Q: The target is a PylC N-terminal domain-containing protein from Mucilaginibacter.

Target sequence: MKVLITGASSAAAYQLKSKIGAQQVILGDYTDLPGVMLQSGQMIKLPEPADPAYVHKILSLCMDRGITHVYTTQQTEFELLHQANQLFEEYGINILAATDEIR

Starting minibinder: SSEAERLIREMEKLAKILQKIAEETKDVRIAKIIYGNLLEYDAIKKRLEKNPNSEEVIKRGKKFLEELEEAVVEIKKEFEEEKEEEEEEEN

This is the structural model for those sequences.
Amino acid sequence: MKVLITGASSAAAYQLKSKIGAQQVILGDYTDLPGVMLQSGQMIKLPEPADPAYVHKILSLCMDRGITHVYTTQQTEFELLHQANQLFEEYGINILAATDEIR
Amino acid sequence: SSEAERLIREMEKLAKILQKIAEETKDVRIAKIIYGNLLEYDAIKKRLEKNPNSEEVIKRGKKFLEELEEAVVEIKKEFEEEKEEEEEEEN
Repeated sequence: MKVLITGASSAAAYQLKSKIGAQQVILGDYTDLPGVMLQSGQMIKLPEPADPAYVHKILSLCMDRGITHVYTTQQTEFELLHQANQLFEEYGINILAATDEIR
Repeated sequence: SSEAERLIREMEKLAKILQKIAEETKDVRIAKIIYGNLLEYDAIKKRLEKNPNSEEVIKRGKKFLEELEEAVVEIKKEFEEEKEEEEEEEN
């Protein structure tokens, strides 16, 4: 199980990372990320939700990295990815709202 | 210049310490402070690489290295406090 959590600097991402375990988690964000965190593989740069290829790029990242769960920290991320939920399910990828898991 | 190279090497050592803490901390406040320092490190490193003989850039790099050393000391202290709180909750 490998988990992508969006909003790399958000409280929700860190709460969920603590709950899941850091070894299973990659944090992602479309904002600038520290080079050493990218080099270590603990963070990845994400496409912007406004990118016309957003869904396709997220799917490709998941396939390349073996990600099985994507926890979104922004509503727009969830809505865009969940609209294509059947596609993600075909590749064994669950799209989830991070706030639902934290409560 | 060899001074620019020295500054980059010293800052990199500290950046790796901060990277490890950021991976382990459960406190988003600590993580955000680390990310800010690491992003400034990225910027200063880039300037030193592009202008390795600029007195202005070297002076900024030296000042930043001092700031980064101080930040690492403070961040380590806060991270140790986080670990102590976790142990107390488990006991």

A: All structures and binding effects here are a model's predictions, with nothing measured.

Q: What does Y41F+K46R do in the first round?

A: On binder helix 2, Tyr41 grazes target Val36 and Lys46 has no stable contact. The modelled interface is essentially unchanged. Neither replacement engages the target, which probably explains why, and the start remains the parent sequence.

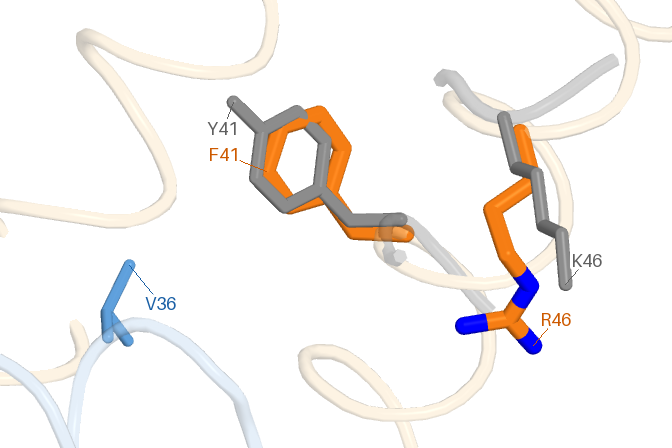
Y41F+K46R near target Val36, with old side chains gray, new ones orange and target residues blue. The close-ups each come from a single predicted structure, whose polar contacts are dashed; a bond that most other predictions lack is treated as absent in the text.

Q: And K26H+Y41I?

A: This changes Tyr41 along with the binder's loop residue Lys26, which rests against target Ser18. The predicted effect is negative. His26 still meets Ser18, but Ile41 makes no lasting contact, and the binder loses its backbone hydrogen bonds to target Lys17 and its packing against Asp32. Either mutation could be responsible.

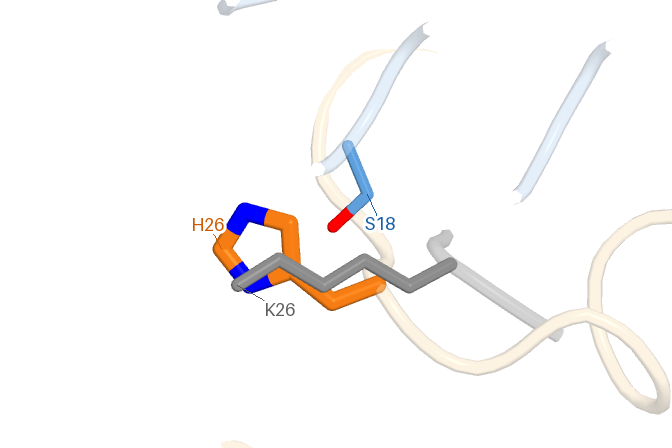
K26H beside target Ser18.

Q: What about Q19E+D42N?

A: Gln19, on binder helix 1, lies against target Val36 and Met37, while binder Asp42 hydrogen-bonds to the backbone of target Gly35. The pair is predicted to weaken binding greatly. The binder cannot be placed reliably, so contacts offer no explanation.

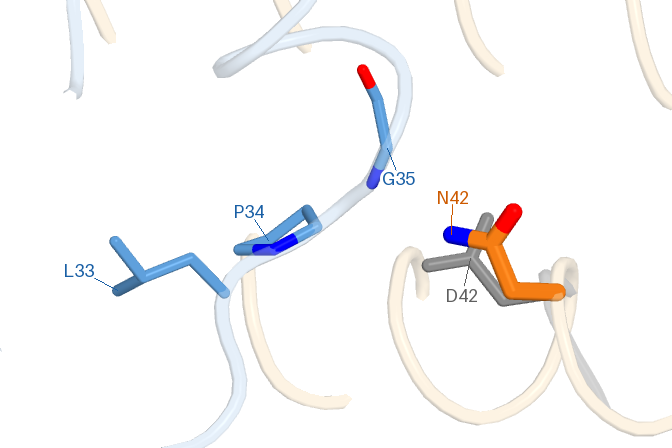
D42N overlaid on the parent's pose, near target Leu33, Pro34 and Gly35.

Q: And Q19E alone, at that Val36 and Met37 contact?

A: The modelled interface deteriorates, though less. Glu19 keeps the packing and adds hydrogen bonds to target Ser40 and Gln42, so the cost may lie in putting a charge beside nonpolar residues. The comparison suggests D42N added harm of its own.

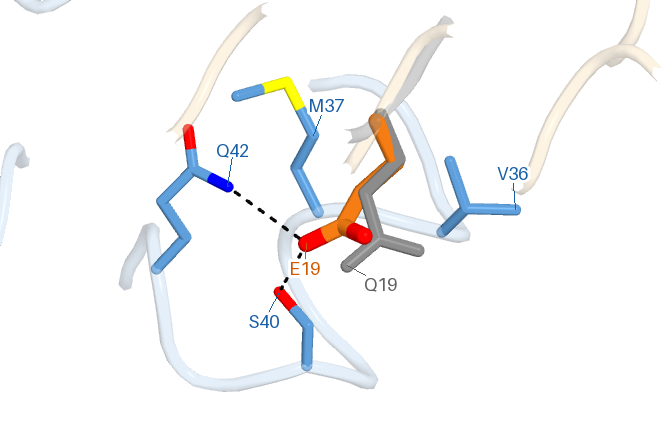
Q19E among target Val36, Met37, Ser40 and Gln42.

Q: How does A15I+L38W fare?

A: Binder Ala15 just brushes target Val36, and binder Leu38 sits against Pro34 and Val36. This variant is predicted to bind far more weakly, with no dependable placement. Two enlarged side chains may crowd the same patch.

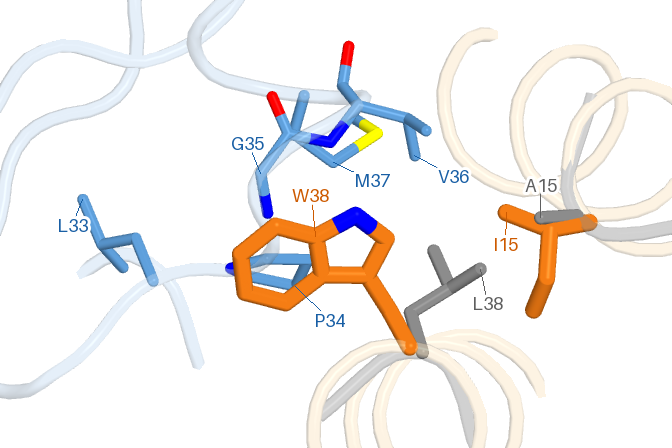
A15I+L38W overlaid on the parent's pose, along target Leu33 to Met37.

Q: What happens with Y35F?

A: Tyr35, on binder helix 2, touches target Ser9, Tyr14, Pro34 and Met43, and hydrogen-bonds to Tyr14. The modelled interface improves, and this becomes the parent sequence. Phe35 gives up Tyr14, keeps the others and gains Leu33. This largely nonpolar site seems to prefer a ring without the hydroxyl, which is costly to bury.

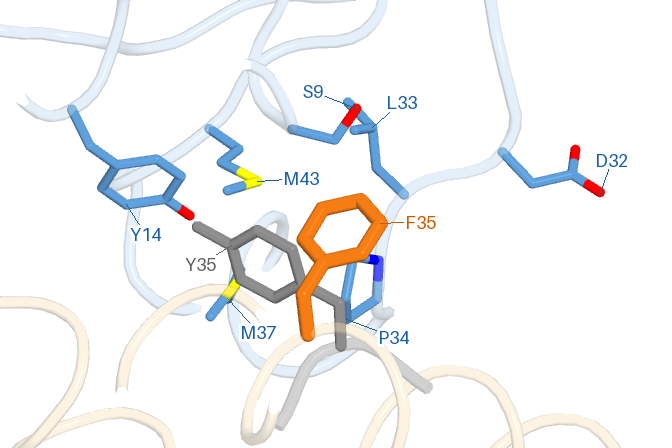
Y35F with target Ser9, Tyr14, Leu33, Pro34 and Met43.

Q: And L38G?

A: Binder Leu38 now covers target Pro34, Val36 and Met37. The predicted effect is strongly negative. Gly38 hardly reaches that patch, although binder Ile34 and Phe35 pick up Met37. Lost hydrophobic packing is the likely cause, and glycine may also loosen the helix.

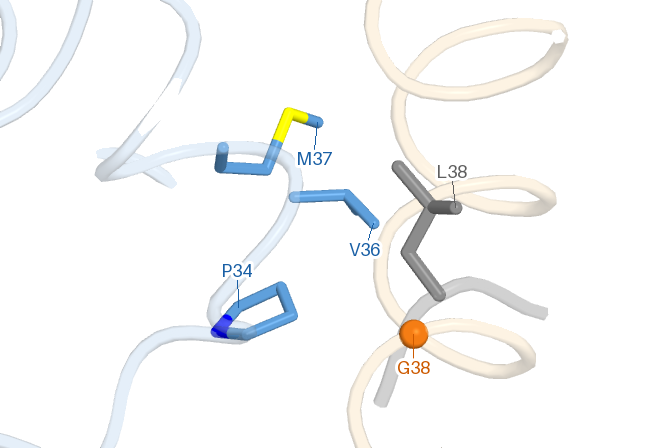
L38G facing target Pro34, Val36 and Met37.

Q: What does L39S+D42N do?

A: Binder Leu39 lies along target Asp32, Leu33 and Pro34, near the bond from binder Asp42 to Gly35. The modelled interface deteriorates sharply, leaving the binder's position uncertain. Both mutations could loosen the hold on this stretch, but their shares cannot be separated.

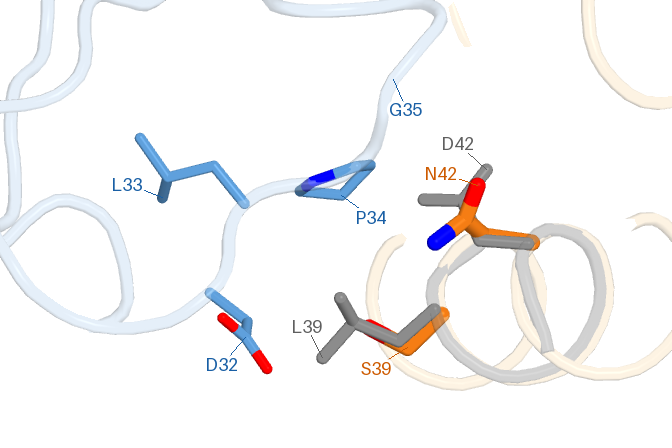
L39S+D42N overlaid on the parent's pose, along target Asp32 to Gly35.

Q: How about E23D+L38G?

A: Binder Glu23 leans on target Gln42, and Leu38 covers the patch around target Val36. Binding is predicted to weaken greatly. Asp23 gains hydrogen bonds to target Lys17 and Ser40, but Gly38 only skims Pro34, and binder Leu39 loses Asp32 and Leu33. The new polar contacts apparently cannot replace the leucine.

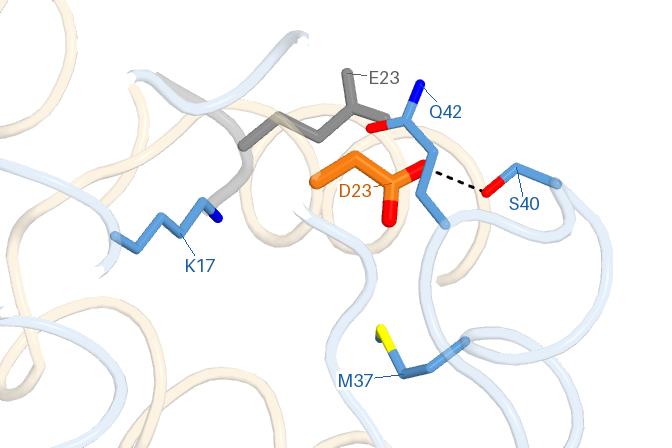
E23D with target Lys17, Met37, Ser40 and Gln42.

Q: And I34K+L38M?

A: Binder Ile34 lightly touches target Met37, at the edge of the patch under binder Leu38. The predicted effect is again strongly negative, and no reliable arrangement emerges. A charge near nonpolar surface, a more flexible side chain at 38, or both may be to blame.

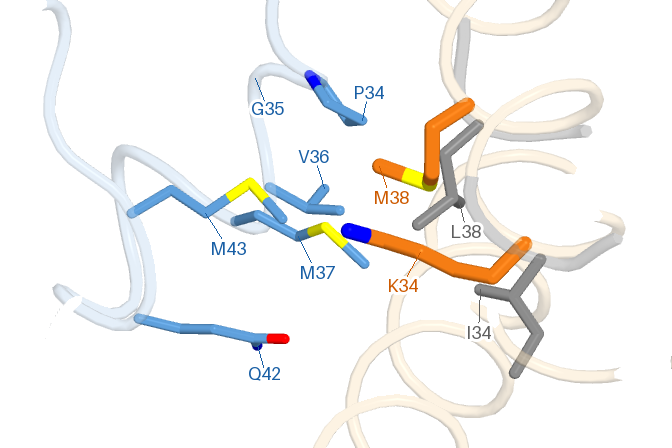
I34K+L38M overlaid on the parent's pose, near target Pro34, Val36 and Met37.

Q: What comes of V28Y+D42E?

A: Binder Val28 contacts target Ala11, while Asp42, further along helix 2, bonds to target Gly35. The variant is predicted to bind much more weakly. Yet Tyr28 adds target Ser10 and Tyr14, and Glu42 bonds to the backbones of both Gly35 and Val36. The larger residues may shift the binder, since its Ala22 loses a hydrogen bond to target Lys17 and its Leu39 leaves Leu33.

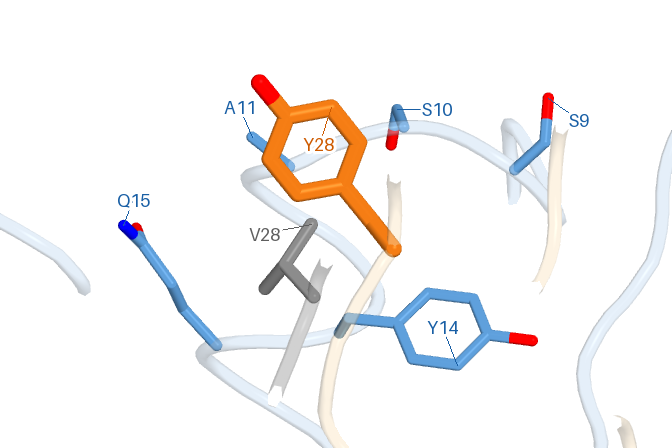
V28Y near target Ser10, Ala11 and Tyr14.

Q: And E23A+K32M?

A: Binder Glu23 rests on target Gln42, and binder Lys32 scarcely reaches Ser9. The predicted effect is positive, so both mutations enter the parent sequence. Ala23 makes only light contact, but Met32 settles against target Ser9, Ser10 and Tyr14, and binder Gln19 gains a hydrogen bond to Gln42. Methionine's nonpolar packing is a plausible reason, though neither mutation appears alone.

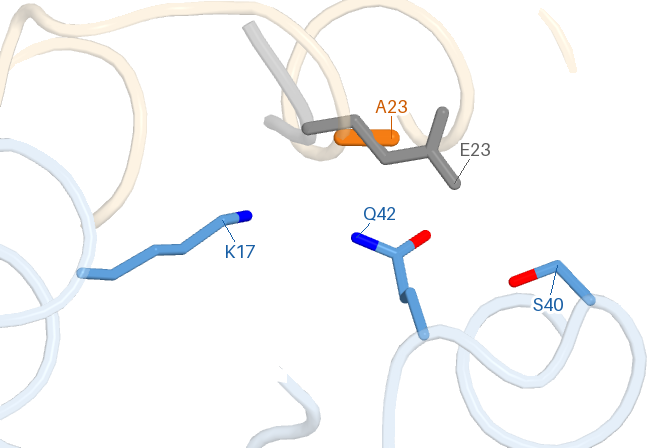
E23A near target Lys17, Ser40 and Gln42.

Q: What about A31L?

A: Binder Ala31 sits against target Tyr14. The modelled interface deteriorates markedly. Leu31 still touches that tyrosine, but binder Val28 loses target Gln15 and binder Phe35 loses Leu33, suggesting that the extra bulk pushes the helix out of position.

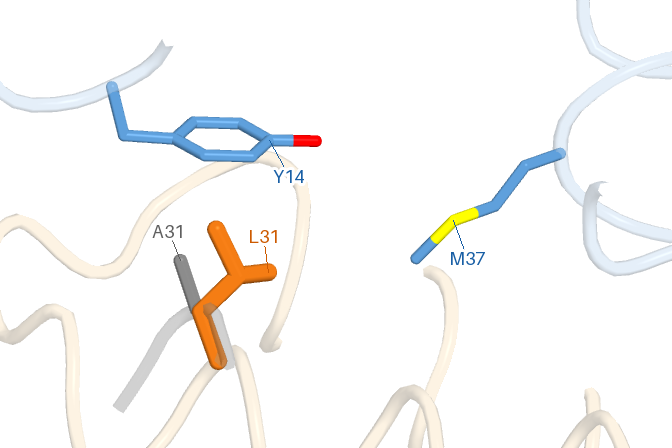
A31L with target Tyr14 and Met37.

Q: How does L38R+L39F turn out?

A: These binder leucines together cover target Asp32, Leu33, Pro34, Val36 and Met37. Replacing them is predicted to weaken binding severely, with no trustworthy placement. Arginine's charge probably suits the nonpolar patch poorly, and phenylalanine may be too large.

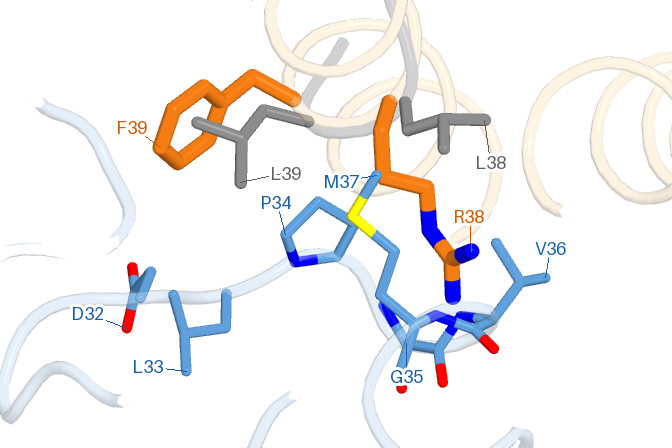
L38R+L39F overlaid on the parent's pose, along target Asp32 to Met37.

Q: And V57A?

A: Val57, on binder helix 3, has no persistent target contact. The predicted effect is about neutral, presumably because Ala57 has none either. The parent sequence stays.

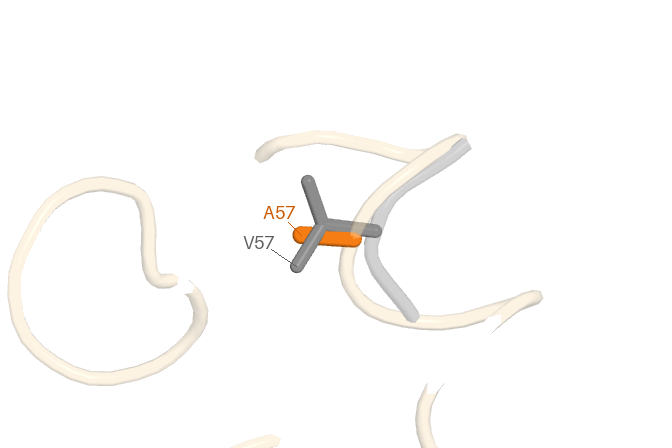
V57A, with no target residue close enough to draw.

Q: What does Q19A+G36N do?

A: Binder Gln19 touches target Val36, Met37 and Ser40 and hydrogen-bonds to Ser40 and Gln42, whereas binder Gly36 has no regular partner. The variant is predicted to bind more tightly and becomes the parent sequence. Ala19 keeps target Val36, which binder Ala15 now also meets. Backbone hydrogen bonds link Ala19 to target Gln42, and binder Ala23 to Lys17 and Gln42. A smaller side chain may let helix 1 sit closer, though binder Asn36, still without a steady contact, could contribute indirectly.

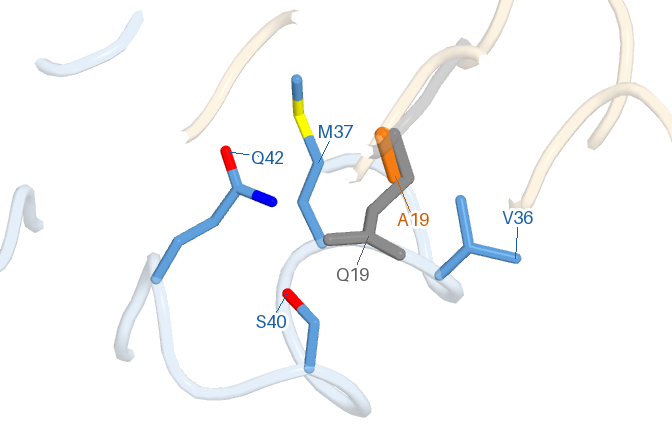
Q19A among target Val36, Met37, Ser40 and Gln42.

Q: Which design is best overall?

A: The one carrying Q19A+E23A+K32M+Y35F+G36N. It is predicted to bind far more tightly than the start, with a confidently modelled interface.

Its sequence: SSEAERLIREMEKLAKILAKIAAETKDVRIAMIIFNNLLEYDAIKKRLEKNPNSEEVIKRGKKFLEELEEAVVEIKKEFEEEKEEEEEEEN

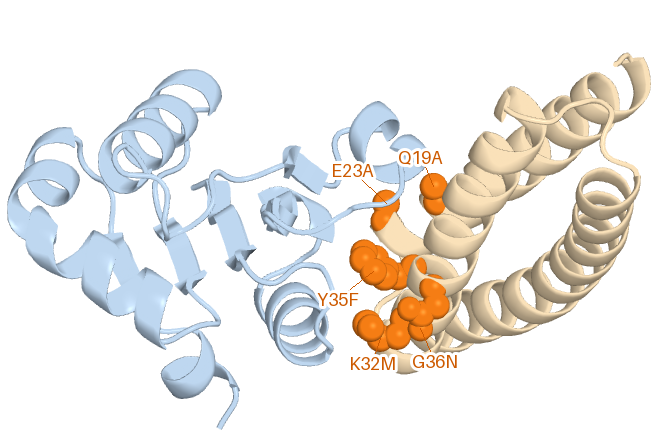
The final complex, with the target pale blue, the binder pale orange and side chains that differ from the start as orange spheres.

Q: What does this target want from a binder?

A: The predictions favor a nonpolar face on binder helix 2. Phe35, Leu38 and Leu39 surround target Pro34, with Leu38 also covering Val36 and Met37, while binder Val28, Ala31 and Met32 meet target Tyr14. Binder Asp42 holds the target backbone at Gly35, and every variant replacing Asp42 or Leu38 fares much worse, though mostly alongside other mutations. On helix 1, they favor alanines at 15, 19, 22 and 23, which leave room for packing against target Val36 and backbone hydrogen bonds to Lys17 and Gln42.

They disfavor bulk at binder position 31, a negative charge at 19, a hydroxyl on the ring at 35 and glycine at 38. Extra hydrogen bonds alone do not ensure tighter predicted binding, especially when hydrophobic packing is lost.